Designing a minibinder against sigma-70

How can a small helical protein cover a surface where greasy side chains lie among charged and polar ones? It has to shield the former from water without leaving the latter short of partners. That is the problem posed by RNA polymerase subunit sigma-70 from Oscillospiraceae, here met with a 94-residue minibinder. All structures and effects on binding are predictions from computer-built interfaces, and none is measured.

The target sequence, possibly a single domain: MGQANDRFQKLYEDLHDKMLRVAYRMVGSVETSEDLVQNAFLLALFQESELMRHPNPEGWLMRVLQNLALNERRRLKSHPETSLDSLLDLAGETPANALEDMLPKQLSKADREILIWRFEQNMDYDEIAERLGISETGCRSRVSRAVKRCRELLQQT

The starting binder, which is the first parent sequence: MSKAARAFDKAKKRLTKAKERLMSMDPKSEETRRAKEEKVREADELIDKAEKALIKLDDDDDDDDDILEFVSLLVEMGILVAKIAFDMILIAGE

Round 1. What follows from changing valine 75 to arginine in the binder's third helix?

Result: The replacement is predicted to be beneficial and enters the parent sequence. Val75 rests against target Ala91, whereas arginine brushes target Leu43, Gln47, Trp60, Val64 and Leu90. Binder Glu76 also ceases to lie near target Glu50, so longer reach and reduced repulsion may both contribute.

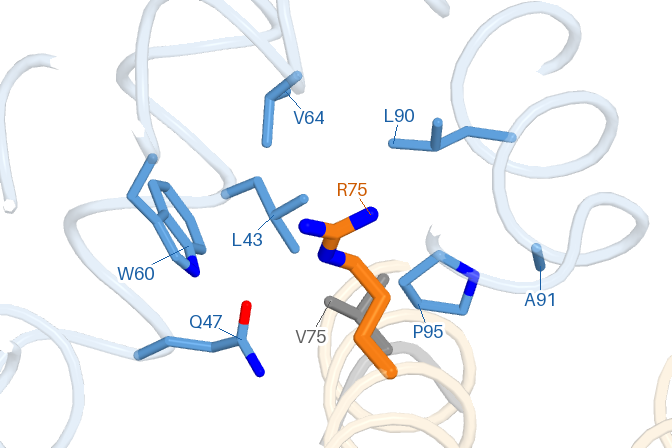
Valine 75 to arginine, with the old side chain gray, the new one orange and target residues, including Trp60 and Ala91, blue. Dashes in these pictures mark polar contacts in a single prediction; some don't hold up in repeat predictions, and the text doesn't count them.

Round 2. How does the binder respond to changing arginine 21 to methionine in its first helix?

Result: This is predicted to be strongly deleterious, and Arg21 stays. Despite the like charge of target Arg118, arginine hydrogen-bonds to that residue's backbone, and it both bonds to and leans on target Asn122. The variant cannot be placed reliably, perhaps because methionine's side chain cannot donate those bonds.

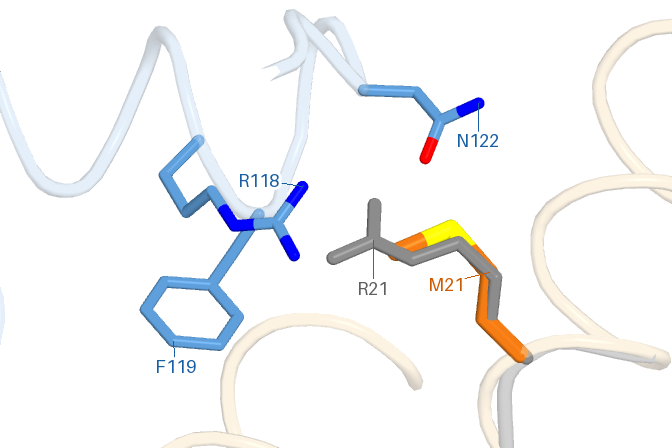
Arginine 21 to methionine, overlaid on the earlier pose beside target Arg118, Phe119 and Asn122.

Round 3. What comes of changing alanine 82 to tyrosine in the third helix?

Result: Tyrosine is predicted to be strongly deleterious and is dropped. Alanine's methyl group sits against target Ala98 and Leu99, while the variant has no dependable binding arrangement. There is probably too little room for a ring.

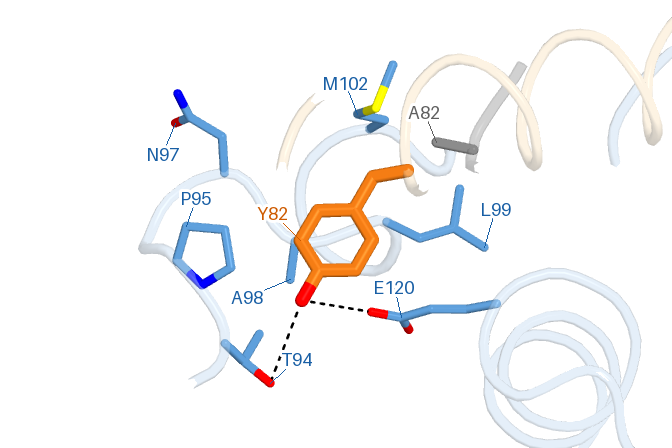
Alanine 82 to tyrosine near target Ala98, Leu99 and Met102.

Round 4. Near the end of that helix, what does changing leucine 90 to arginine do?

Result: The change is predicted to be deleterious, so leucine remains. The backbone of binder Leu90 hydrogen-bonds to target Arg151, whereas arginine makes no lasting contact. Leucine may better support the local shape of the helix end.

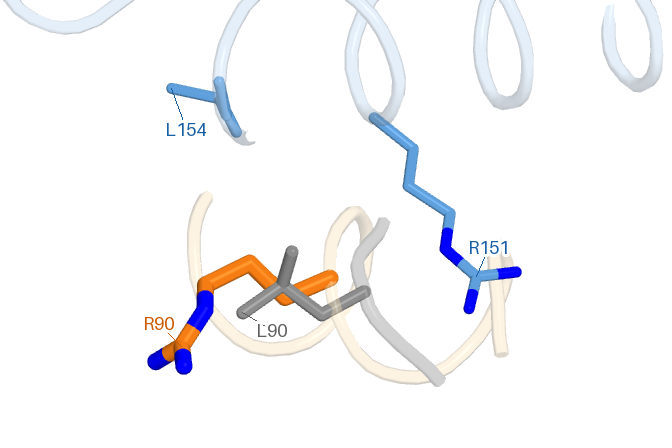
Leucine 90 to arginine beside target Arg151 and Leu154.

Round 5. How does alanine 85 to serine, also in the third helix, fare?

Result: It is predicted to be deleterious and is not kept. Both residues lie against target Leu99, Phe119 and Glu120, and serine adds a hydrogen bond to the Phe119 backbone. That bond may not repay the cost of stripping water from a hydroxyl in largely nonpolar surroundings.

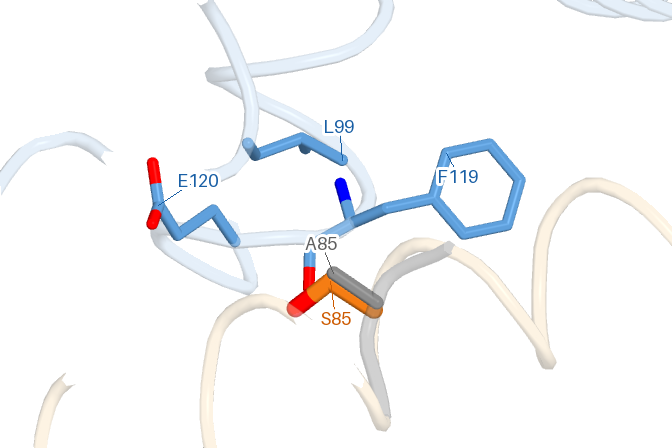
Alanine 85 to serine among target Leu99, Phe119 and Glu120, with the old binder overlaid on the new pose.

Round 6. What happens on changing the binder's leucine 90 to tryptophan?

Result: Tryptophan is predicted to be deleterious, and the parent sequence stands. It preserves the backbone bond to target Arg151 and adds packing against Arg151, Leu154 and Gln155. These contacts do not explain the decline, and loss of the bond cannot account for both replacements here.

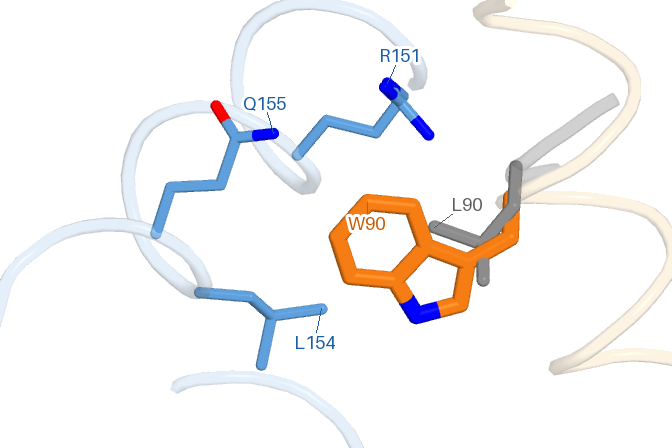
Leucine 90 to tryptophan with target Arg151, Leu154 and Gln155.

Round 7. What is the effect of alanine 82 to methionine in the third helix?

Result: The replacement is predicted to be strongly deleterious and is discarded. Alanine's fit against target Ala98 and Leu99 gives way to an uncertain placement of the binder. A flexible chain fares like tyrosine's rigid ring, which suggests that size is the obstacle.

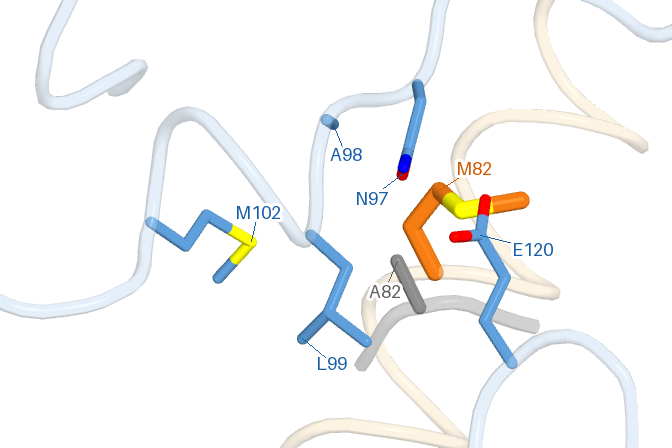
Alanine 82 to methionine near target Ala98, Leu99 and Glu120.

Round 8. In the binder's terminal loop, what follows from glutamate 94 to lysine?

Result: Reversing the charge is predicted to be strongly deleterious, so glutamate stays. Glu94 only grazes target Arg151, while lysine lies against it, bringing positive charges together. Binder Leu68 also loses contact with target Leu87. A negative charge near Arg151 may be useful even without close contact.

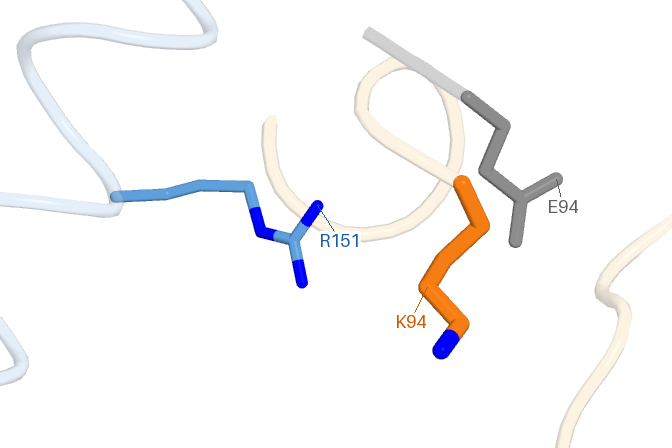
Glutamate 94 to lysine beside target Arg151.

Round 9. How does phenylalanine 70 to histidine, in the third helix, affect the design?

Result: It is predicted to be neutral and is not adopted. Histidine gives up phenylalanine's packing against target Leu88, and binder Leu68 and Val71 lose target Leu87. Possibly in compensation, binder Lys10 gains a salt bridge with target Glu93, and binder Arg14 bonds to the backbone of target Gly92. Binder Lys3 switches its salt bridge from target Asp89 to Glu81.

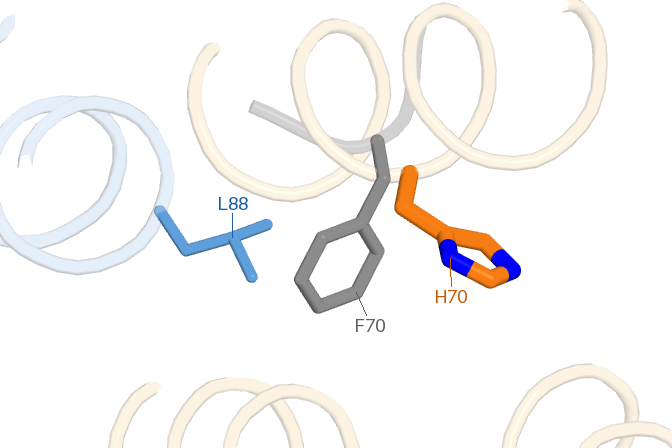
Phenylalanine 70 to histidine near target Leu88.

Round 10. One position along, what does valine 71 to alanine do?

Result: This trimming is predicted to be neutral, and valine is retained. Valine presses on target Leu87 and Ala91, while alanine merely skims them and Leu43. Close packing here apparently contributes little.

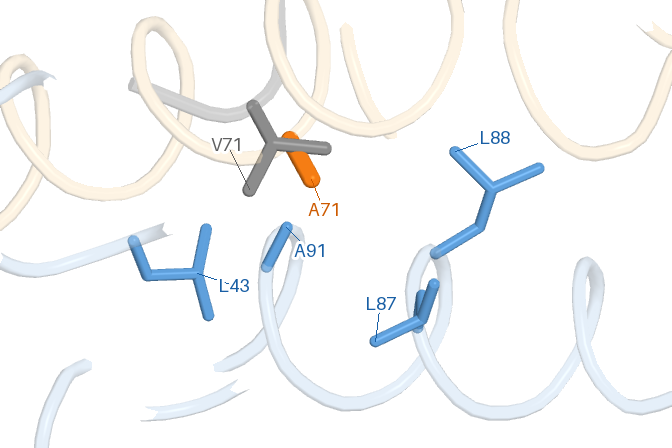
Valine 71 to alanine with target Leu43, Leu87 and Ala91.

Round 11. Earlier in the same helix, what comes of aspartate 65 to valine?

Result: The swap is predicted to be neutral, leaving the parent sequence unchanged. Either side chain scarcely reaches target Phe46, as might be expected at a tolerant edge position. Elsewhere, binder Ile67 gains contact with target Leu87, and binder Lys83 nears the like-charged target Arg53.

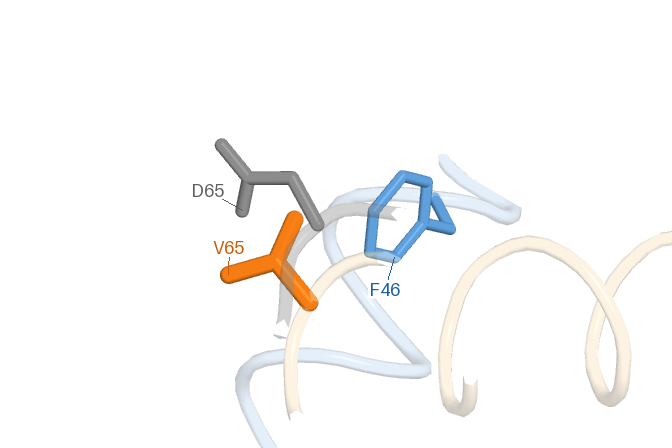
Aspartate 65 to valine near target Phe46.

Round 12. How does glutamate 94 to leucine, at the binder's tail, fare?

Result: Leucine is predicted to be strongly deleterious and is set aside, although it turns a glancing contact with target Arg151 into packing. Since leucine is uncharged, lysine's repulsion cannot explain both outcomes. The likelier shared cause is loss of the carboxylate.

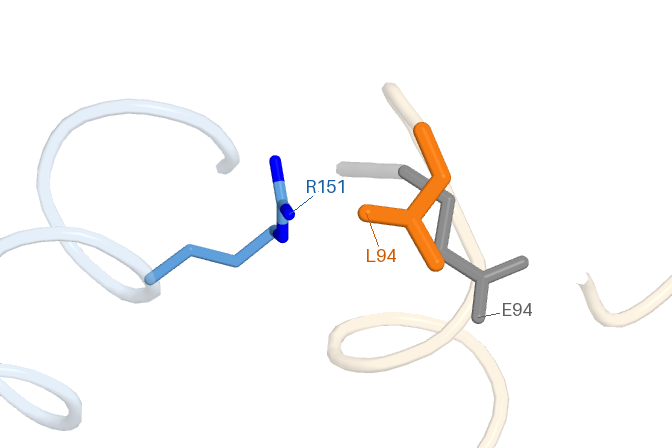
Glutamate 94 to leucine beside target Arg151.

Round 13. In the first helix, what is the effect of alanine 18 to serine?

Result: Serine is predicted to be beneficial and joins the parent sequence. Alanine has no stable partner, whereas the hydroxyl hydrogen-bonds to target Asn122. This plausibly reinforces the polar patch around binder Arg21, even though binder Leu68 loses target Leu87 and binder Lys83 approaches target Arg53.

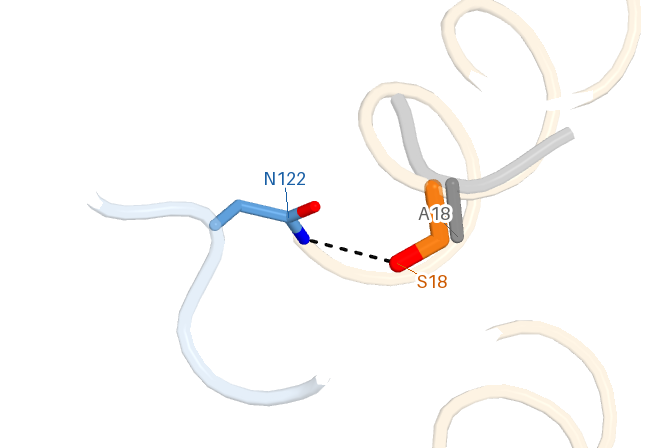
Alanine 18 to serine with target Asn122.

Round 14. What happens on changing aspartate 9 to glutamate, also in the first helix?

Result: The replacement is predicted to be beneficial and is carried forward. Neither residue touches the target consistently, and binder Arg75 loses packing against target Leu90, so the contacts offer no explanation. Glutamate's greater tendency to form helices is one possibility.

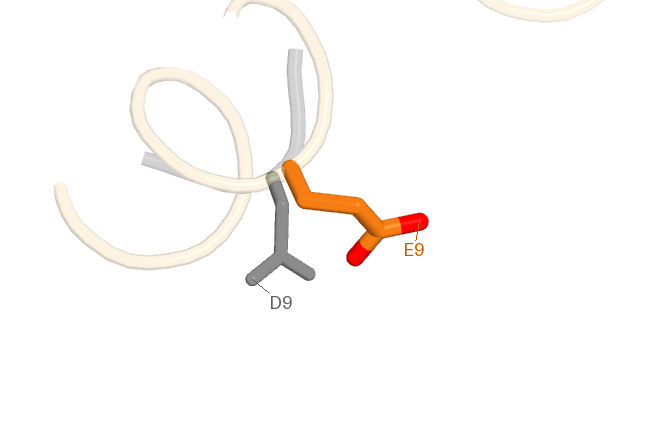
Aspartate 9 to glutamate, with no target residue near enough to draw.

Round 15. In the third helix, what follows from isoleucine 89 to valine?

Result: The change is predicted to be strongly deleterious, and isoleucine stays. Ile89 nestles among target Leu99, Leu115, Phe119 and Cys150, while valine reaches only Phe119 and Cys150. Removing one carbon probably leaves this hydrophobic pocket underfilled, and a new contact between binder Lys3 and target Asp85 does not make up for it.

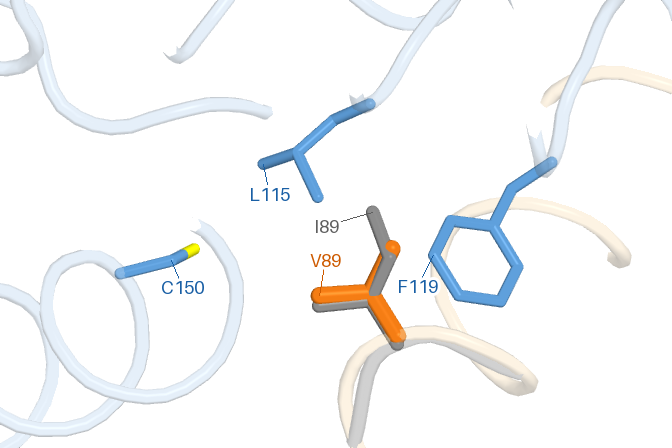
Isoleucine 89 to valine among target Leu115, Phe119 and Cys150, with the old binder overlaid on the new pose.

The best design combines valine 75 to arginine, alanine 18 to serine and aspartate 9 to glutamate. It is predicted to be far better than the start, and its interface is modelled with confidence.

Its sequence: MSKAARAFEKAKKRLTKSKERLMSMDPKSEETRRAKEEKVREADELIDKAEKALIKLDDDDDDDDDILEFVSLLREMGILVAKIAFDMILIAGE

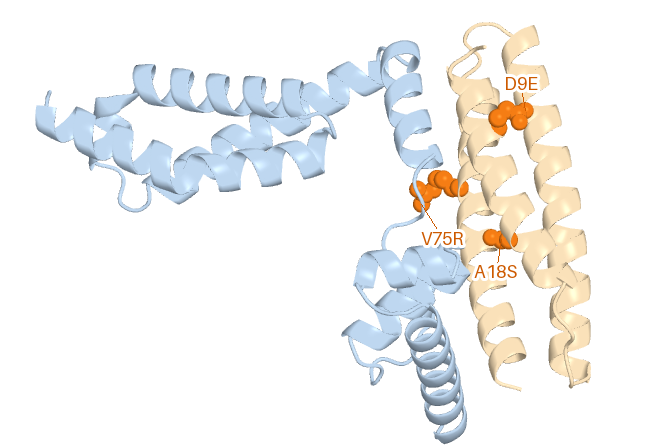
The final complex, with the target pale blue, the binder pale orange and the changed side chains as orange spheres.

The predictions favor a binder whose third helix closely fits the target's nonpolar surface around Leu99 and Phe119. On the binder, that means small alanines at 82 and 85 and a pocket-filling isoleucine at 89, alongside Phe86 and Met88, which pack there but are untested. They also favor hydrogen-bonding Ser18 and Arg21 facing target Asn122, an acidic residue 94 near target Arg151, and Arg75, Leu90 and Glu9 in the binder. Binder positions 65, 70 and 71 tolerate the replacements tried. The changes to avoid, by these predictions, are bulk at 82, a hydroxyl at 85, a shorter chain at 89, arginine or tryptophan at 90, and loss of the polar groups at 21 and 94.